The surface covered by this nanobody lay on a 4-fold beta flower domain-containing protein, where strands bearing aromatic and aliphatic side chains met loops carrying acidic residues and threonines.

Target sequence: MSFTFYSKIGSPIAYTEDACHIFLFTGKPVAYIDEDSIYNYNGKHLGFFEDGWIEDHDGFYLFFTKTATGGPDRAIQDIGPVKSEKSKIPDKNTKEPKPKKTENKETWSDLKWQQFFV

Starting nanobody: QVQLVESGGGLVQAGGSLRLSCAASGIIFSGYSLAWYRQDPGKQRALVARITSLGMTYYDDSVKGRFTISRDNAKNTVHLQMNSLKPEDTAVYYCNAELRPFNLDYWGQGTQVTVSS

The predicted pose of the binder on its target:
């Protein structure tokens, strides 16, 4: 089962096929989902994932999925590029402690996806 | 099409044991929070036990020490081992799979457990 993560303007940025590992359409693995949290493979906590929305540490939304509910108006989802061959998934380093979740602001983040997927 | 199918229910004498099983098709349980709920006639479904994707477990106080939830991601199943059963455990038991970040929530059809005195 595949889910695409769309930016504010409806651009397909990343996807997951196992509800765990997140890939760019270039095939690069950039993050993984652990319950309500998103980590990179170095163990850095990147943000939260709830109700179909990925949010930054300040409670602002970066991405939505087709199953998102609530939140600000969502742009029409653009057709994504063909998925390139996946690169090898790295081993996961020890996760940093999960930060305290900030109150959700119910509006869009100013971060670009490149600033989120570090 | 997603389908959760429970099995292992039935009639058992008080003090006995049952093992409920739930198998999924159309989804892979890995990543899901899995749970067993019970429903008494005319009441809302109530949580009995939950196991997270990382294997952390939570139990209703009335079943602690008697029931054990477990998951087998390789076989795509979740189980509820029910020991020291009491007549008050009689209910319809439902398997639940939730992938909350994605707003996915699936339910089985339920299996009857009846505990006679």
């Amino acid at each position: 089962m595949s889910f695409t993560f769309y930016s504010k303007i409806g651009s397909p940025i990343a996807y997951t096929e196992d509800a765990c590992h997140i890939f760019l359409f270039t095939g690069k693995p950039v993050a993984y989902i652990d319950e309500d949290s998103i980590y990179n493979y170095n163990g850095k906590h990147l943000g939260f994932f709830e109700d179909g929305w990925i949010e930054d540490h300040d409670g602002f939304y970066l991405f939505f999925t087709k199953t998102a509910t609530g939140g600000p108006d969502r742009a029409i989802q653009d057709i994504g590029p063909v998925k390139s061959e996946k690169s090898k998934i790295p081993d996961k380093n020890t996760k940093e402690p999960k930060p305290k979740k900030t109150e959700n602001k119910e509006t869009w983040s100013d971060l670009k996806w490149q600033q989120f997927f570090v | 099409q997603v389908q959760l199918v429970e099995s292992g229910g039935g009639l058992v004498q008080a003090g006995g044991s049952l093992r409920l099983s739930c198998a999924a098709s159309g989804i892979i349980f890995s990543g899901y929070s899995l749970a067993w709920y019970r429903q008494d006639p005319g009441k809302q479904r109530a949580l009995v036990a939950r196991i997270t994707s990382l294997g952390m477990t939570y139990y209703d106080d009335s079943v602690k020490g008697r029931f054990t939830i477990s998951r087998d991601n390789a076989k795509n199943t979740v189980h509820l081992q029910m020991n020291s059963l009491k007549p008050e455990d009689t209910a319809v038991y439902y398997c639940n799979a939730e992938l909350r970040p994605f707003n996915l929530d699936y339910w089985g059809q339920g299996t009857q457990v009846t505990v006679s005195s």

Every structure here was computed, and every verdict on binding came from a prediction rather than a measurement. Numbering runs sequentially along each chain, not by an antibody scheme. A script chose the mutations and applied them to the working design, the best sequence so far. At first this was the starting nanobody, which could not be placed reliably on the target.

## Step 1: N103D and L104I

N103D added a negative charge to the binder's CDR3, and L104I moved the branch point of the neighboring side chain. Neither original residue had known contacts. In simulations of the complex, the variant was predicted to bind less favorably than the working design. Its position also remained uncertain, so contacts offered no explanation.

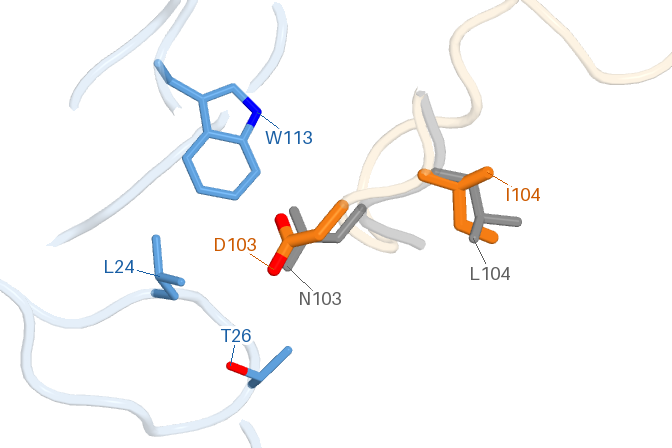
N103D and L104I near target Leu24, Thr26 and Trp113, with the old binder laid onto the new pose, old side chains in gray, new ones in orange and target residues in blue. Throughout, dashed lines are the polar contacts of just the one model drawn; only those that persist from model to model count as bonds in the text.

## Step 2: I27Q and P101L

I27Q made a CDR1 position polar, while P101L removed a rigid proline from CDR3. Neither position had an established partner. With both introduced, the predicted complex was weaker. No dependable pose emerged, and the pair was dropped.

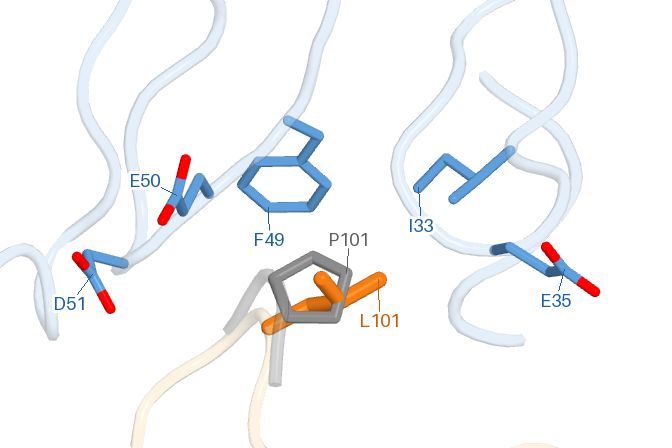
P101L beside target Ile33, Glu35, Phe49, Glu50 and Asp51.

## Step 3: N103R

N103R put a long, positive side chain in place of the binder's Asn103, whose contacts were still unknown. Swapped into the working design, it impaired predicted binding. Arginine can suit an acidic surface, but here the binder still found no clear seat.

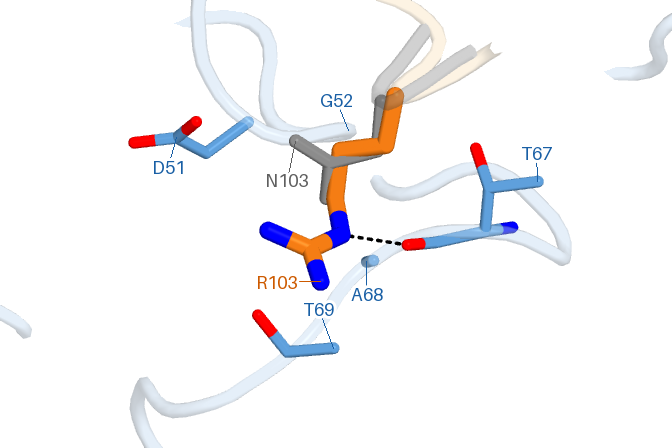
N103R beside target Asp51, Gly52, Thr67, Ala68 and Thr69.

## Step 4: T52H and N103T

T52H brought an imidazole ring into CDR2, and N103T put a small, branched alcohol in CDR3. Neither old residue could be assigned contacts. The pair appeared detrimental to predicted binding, and no trustworthy structure showed why.

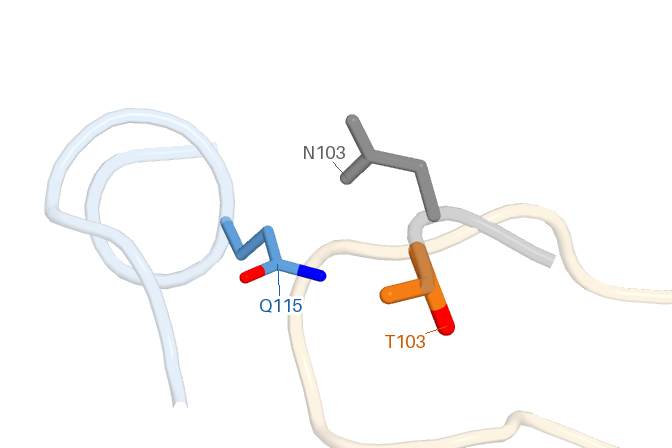
N103T near target Gln115, with the old binder laid onto the new pose.

## Step 5: T52Y

T52Y replaced the same CDR2 threonine, still without known partners, with a large aromatic residue. Put simply, the binder was predicted to stick less tightly. Its placement stayed unresolved, and the starting sequence remained the working design.

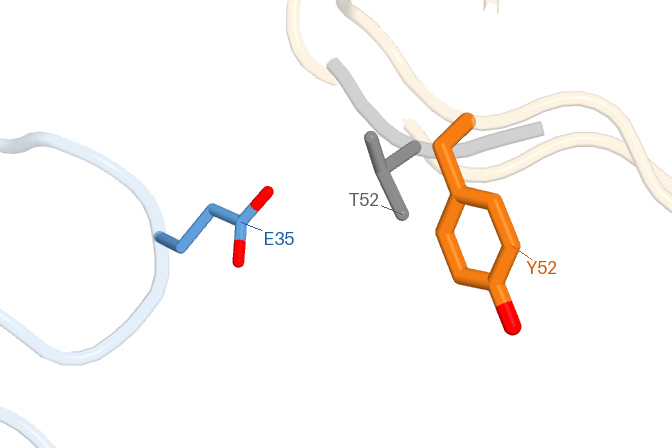
T52Y beside target Glu35.

## Step 6: R100K

R100K kept a positive charge in CDR3 but traded a flat guanidinium group for a compact amine. The binder's Arg100 had no defined contacts. In simulations, the variant was predicted to bind more favorably, and it became the working design.

The binder now had a credible pose, with its Pro101, Phe102 and Asn103 against the target. Lys100 itself only grazed target Asp51, so its own contacts hardly explained the gain. Perhaps lysine let the loop settle more easily.

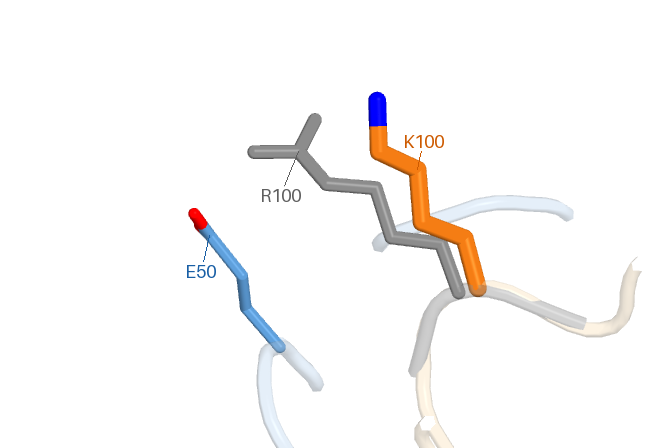
R100K beside target Glu50.

## Step 7: P101T and F102L

P101T and F102L changed adjacent CDR3 residues. The binder's Pro101 had rested on target Phe49 and made backbone-to-backbone hydrogen bonds with Asp51 and Gly52. Its Phe102 had nestled among target Phe3, Phe5, Thr16, Ala19, Ile33 and Phe49, with a hydrogen bond from its backbone to Thr67.

With both mutations, the modelled complex was much weaker, and the pose became unreliable. Threonine may have loosened the loop, or leucine may have underfilled the largely hydrophobic pocket.

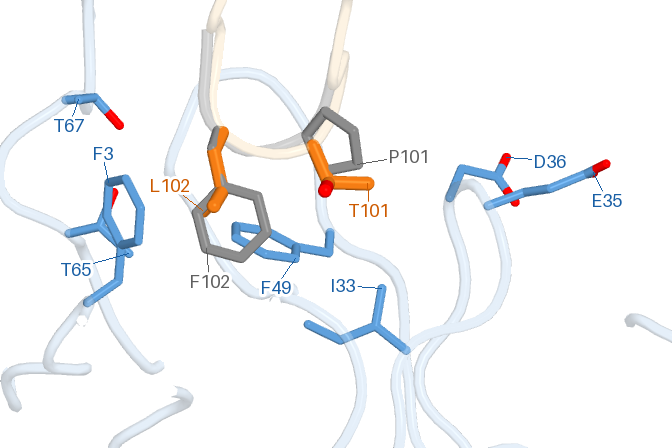
F102L and P101T among target Phe3, Ile33, Glu35, Phe49 and Thr67, with the variant laid onto the earlier pose.

## Step 8: F102Y and N103Y

F102Y added a hydroxyl to the binder's pocket-filling ring, and N103Y enlarged its neighbor. Asn103 had lain against target Asp51, hydrogen bonding to Thr69 and to the backbones of Asp51 and Thr67.

The double change severely impaired predicted binding and left no clear pose. Burying a hydroxyl among nonpolar groups could have been costly, as could crowding the adjacent polar site.

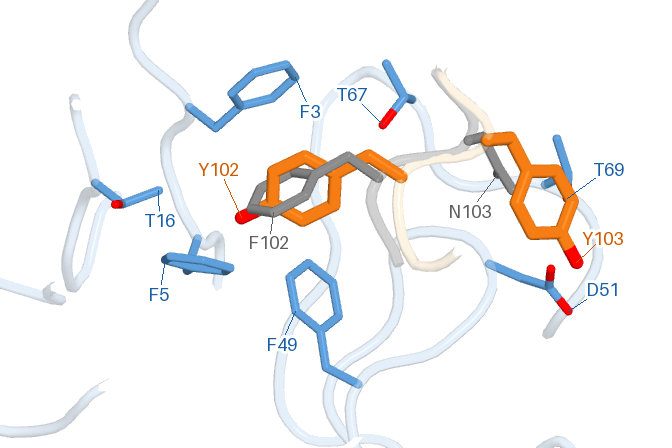
F102Y and N103Y among target Phe3, Phe5, Phe49, Asp51, Thr67 and Thr69, with the variant laid onto the earlier pose.

## Step 9: L54R and F102M

L54R charged a CDR2 position that had only brushed target Asp34, while F102M put a flexible chain in place of the ring in the pocket. The pair appeared strongly detrimental to predicted binding, and the binder lost its defined position. Methionine is hydrophobic but probably could not reproduce a flat ring's fit, though the arginine might also have contributed.

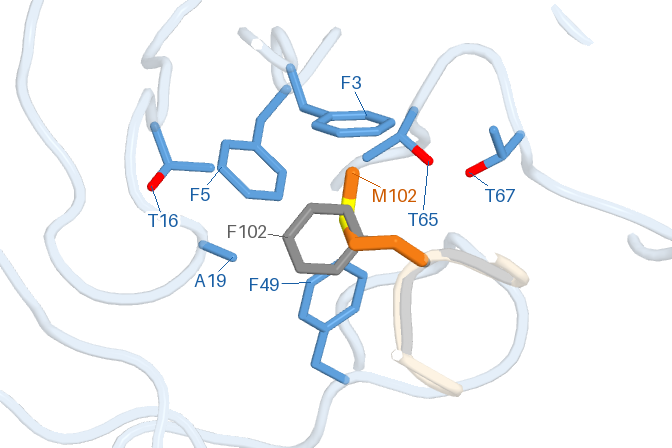
F102M among target Phe3, Phe5, Thr16, Ala19 and Phe49, with the variant laid onto the earlier pose.

## Step 10: L54I and N103D

L54I reshaped the binder's leucine near target Asp34, and N103D turned the amide beside target Asp51, Thr67 and Thr69 into a carboxylate. The binder was predicted to stick far less tightly, with no dependable placement. Aspartate cannot donate side-chain hydrogen bonds as asparagine does and may have repelled Asp51, although its effect was not isolated.

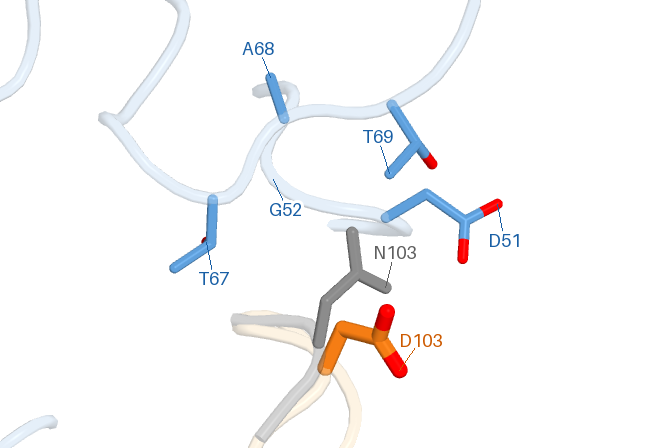
N103D beside target Asp51, Gly52, Thr67, Ala68 and Thr69.

## Step 11: L54Y and F102N

L54Y placed a ring where the binder had skimmed target Asp34, and F102N put a small amide in the pocket that Phe102 had filled. In simulations, the variant was predicted to bind much less favorably and could not be positioned reliably. Asparagine plausibly left the nonpolar pocket partly empty, though the tyrosine's share was unknown. The working design still carried only R100K.

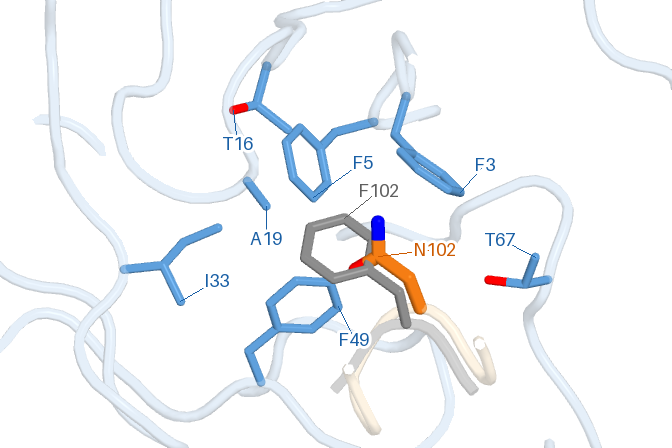
F102N among target Phe3, Phe5, Ala19, Ile33 and Phe49, with the variant laid onto the earlier pose.

## Step 12: G31M and L54S

G31M gave a side chain to a CDR1 position with no lasting target contact, and L54S shrank the leucine near target Asp34. With both introduced, the predicted complex was tighter, and both were carried forward.

The binder's Met31 lay against target Ala19 and Cys20, while Ser54 hydrogen bonded to target Glu35. Binder Ile28 also reached target Asp18, though binder Leu99 and Phe102 lost touch with target Ala19 and Phe5, respectively. Added nonpolar contact and a hydroxyl suited to a carboxylate could each have helped.

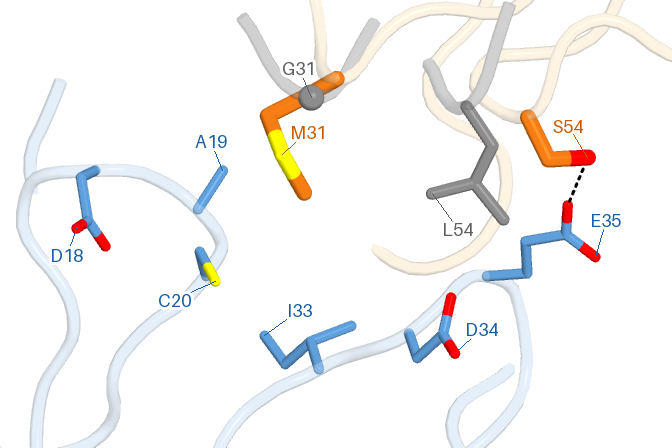
G31M and L54S beside target Asp18, Ala19, Cys20, Ile33, Asp34 and Glu35.

## Step 13: S54T and N103L

S54T added a methyl group to the serine bonded to target Glu35. N103L removed the amide that had touched target Asp51 and Thr67 and hydrogen bonded to Thr69 and the Thr67 backbone. Swapped into the working design, the pair impaired predicted binding.

The binder's Thr54 merely grazed target Asp34 and Glu35, and Leu103 touched target Asp51, Thr67 and Thr69 without hydrogen bonding. Lost polar bonds at either position probably accounted for the decline.

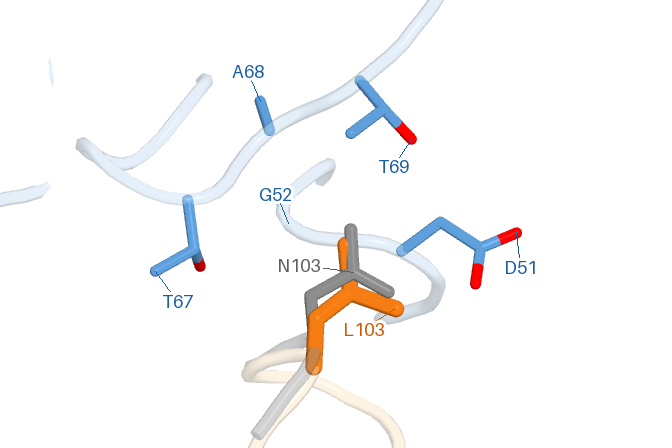
N103L beside target Asp51, Gly52, Thr67, Ala68 and Thr69.

## Step 14: I28P and Y32F

I28P put proline in CDR1 where isoleucine had leaned on target Asp18. Y32F removed the hydroxyl from a ring that just reached target Met1. The pair appeared beneficial to predicted binding and joined the working design.

The binder's Pro28 now rested on target Met1, which Phe32 still only brushed. Binder Met31 shifted from target Cys20 toward Met1, Phe3 and Asp18. A stiffer or reshaped CDR1 may have fitted better, but neither mutation was tested alone.

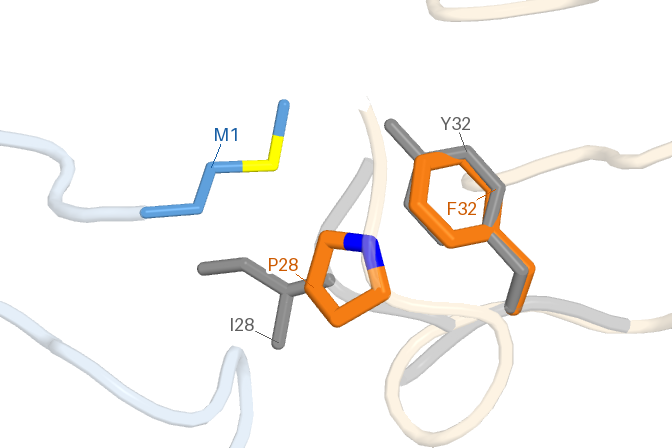
I28P and Y32F beside target Met1, with the old binder laid onto the new pose.

## Step 15: Y58D and N103R

Y58D changed a CDR2 tyrosine with no persistent target contact. N103R replaced the asparagine that lay against target Asp51 and bonded to Thr69 and the Thr67 backbone. Put simply, the binder was predicted to stick about as well as before, so the working design stayed.

Binder Asp58 remained out of steady contact. Arg103 lay along target Asp51, Thr67 and Thr69, keeping the Thr67 backbone bond but not the bond to Thr69. The exchange may have been roughly even, or the mutations may have offset each other.

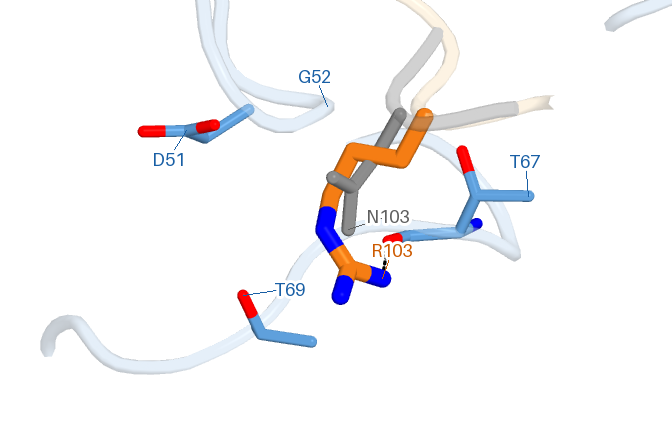
N103R beside target Asp51, Gly52, Thr67 and Thr69.

## Step 16: L99N and N103R

L99N replaced a CDR3 leucine that was again touching target Ala19, and N103R once more replaced the asparagine beside target Asp51, Thr67 and Thr69. In simulations, this variant was predicted to bind more favorably, and it became the working design.

Binder Asn99 made no lasting target contact, while Arg103 sat as in the previous step. Binder Pro28 reached target Asp18, and Met31 left target Met1, Phe3 and Asp18 for Cys20 and Ile33. Asn99 may have let the loops resettle. Since N103R had lowered predicted binding in step 3 and brought no net gain with Y58D, any benefit from arginine seemed to depend on context.

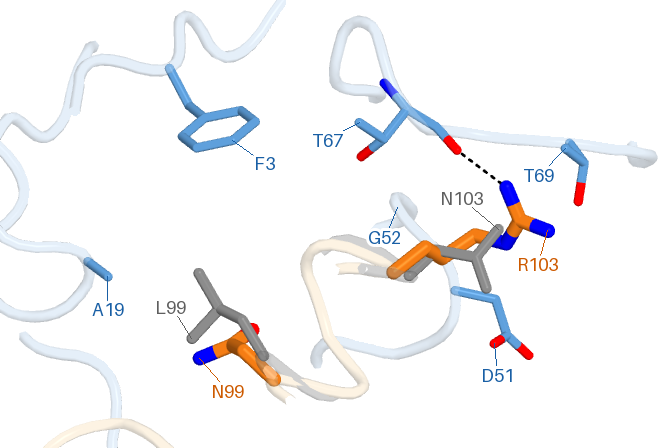
N103R and L99N near target Phe3, Ala19, Asp51, Gly52, Thr67 and Thr69.

## Step 17: P101R

P101R replaced the binder's proline that rested on target Phe49 and made backbone hydrogen bonds with Asp51 and Gly52. With this single mutation, the modelled complex was much weaker.

Arg101 touched target Glu35 and Phe49, hydrogen bonded to the Glu35 backbone and kept the bond with Gly52. However, the Asp51 bond disappeared, and binder Met31 lost target Ile33. Proline probably held CDR3 in a shape worth more than the new contacts, a reading consistent with the threonine and leucine variants.

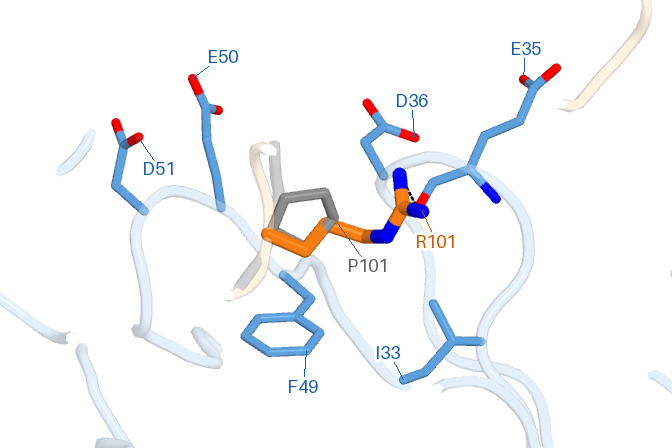
P101R beside target Ile33, Glu35, Asp36, Phe49, Glu50 and Asp51.

## Step 18: F102Y and Y106F

F102Y added a hydroxyl to the ring then enclosed by target Phe3, Phe5, Thr16, Ala19, Ile33, Phe49 and Thr65. Y106F removed one from a CDR3 ring lying on target Met1. Together they sharply impaired predicted binding and were discarded.

Binder Tyr102 hydrogen bonded to the backbone of target Ala19 and kept its own backbone bond to Thr67, but lost Phe5, Thr16 and Thr65. Phe106 only skimmed target Met1. The new hydrogen bond may have come at the price of a snug fit, although the loss could not be assigned to either mutation alone.

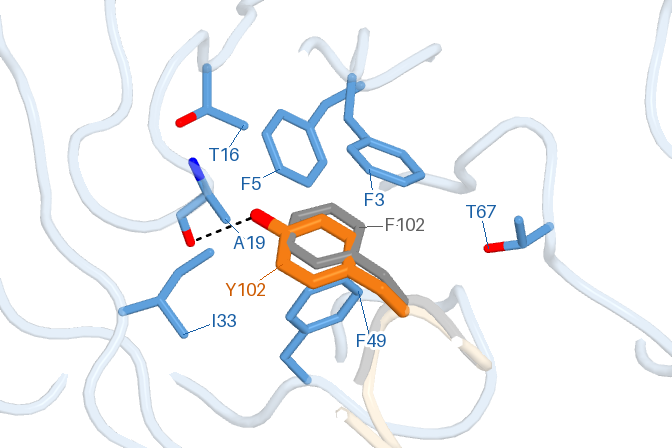
F102Y among target Phe3, Phe5, Thr16, Ala19, Ile33, Phe49 and Thr67.

## What the predictions favored

The best design came from step 16 and carried I28P, G31M, Y32F, L54S, L99N, R100K and N103R. It had a confidently modelled interface and was predicted to bind far better than the start.

Final nanobody: QVQLVESGGGLVQAGGSLRLSCAASGIPFSMFSLAWYRQDPGKQRALVARITSSGMTYYDDSVKGRFTISRDNAKNTVHLQMNSLKPEDTAVYYCNAENKPFRLDYWGQGTQVTVSS

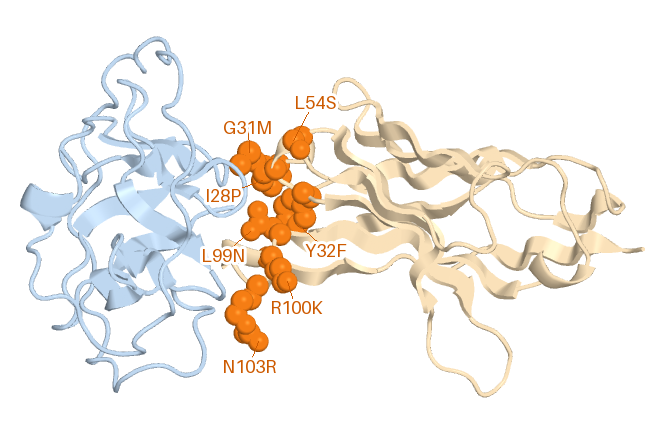
The whole final complex, with the target in pale blue, the binder in pale orange and side chains that differ from the start as orange spheres.

At the center, the predictions favored phenylalanine at binder position 102, in the pocket formed by target Phe3, Phe5, Thr16, Ala19, Ile33, Phe49 and Thr65. Every variant replacing it fared far worse, though each carried another mutation. They also favored proline at 101, against target Phe49 and bonded to the target's backbone, and lysine over arginine at 100. Position 103 suited a hydrogen-bond donor able to reach the target's Thr67 backbone, either asparagine or, in a suitable context, arginine.

Around that center, the favored design placed methionine at 31 against target Ala19, Cys20 and Ile33, and a small serine at 54 bonded to target Glu35. Binder Ile27, Pro28, Leu104 and Tyr106 covered target Met1 with largely nonpolar surface. The predictions argued against smaller or more polar residues at 102, replacing the proline at 101, and acidic or purely hydrophobic side chains at 103.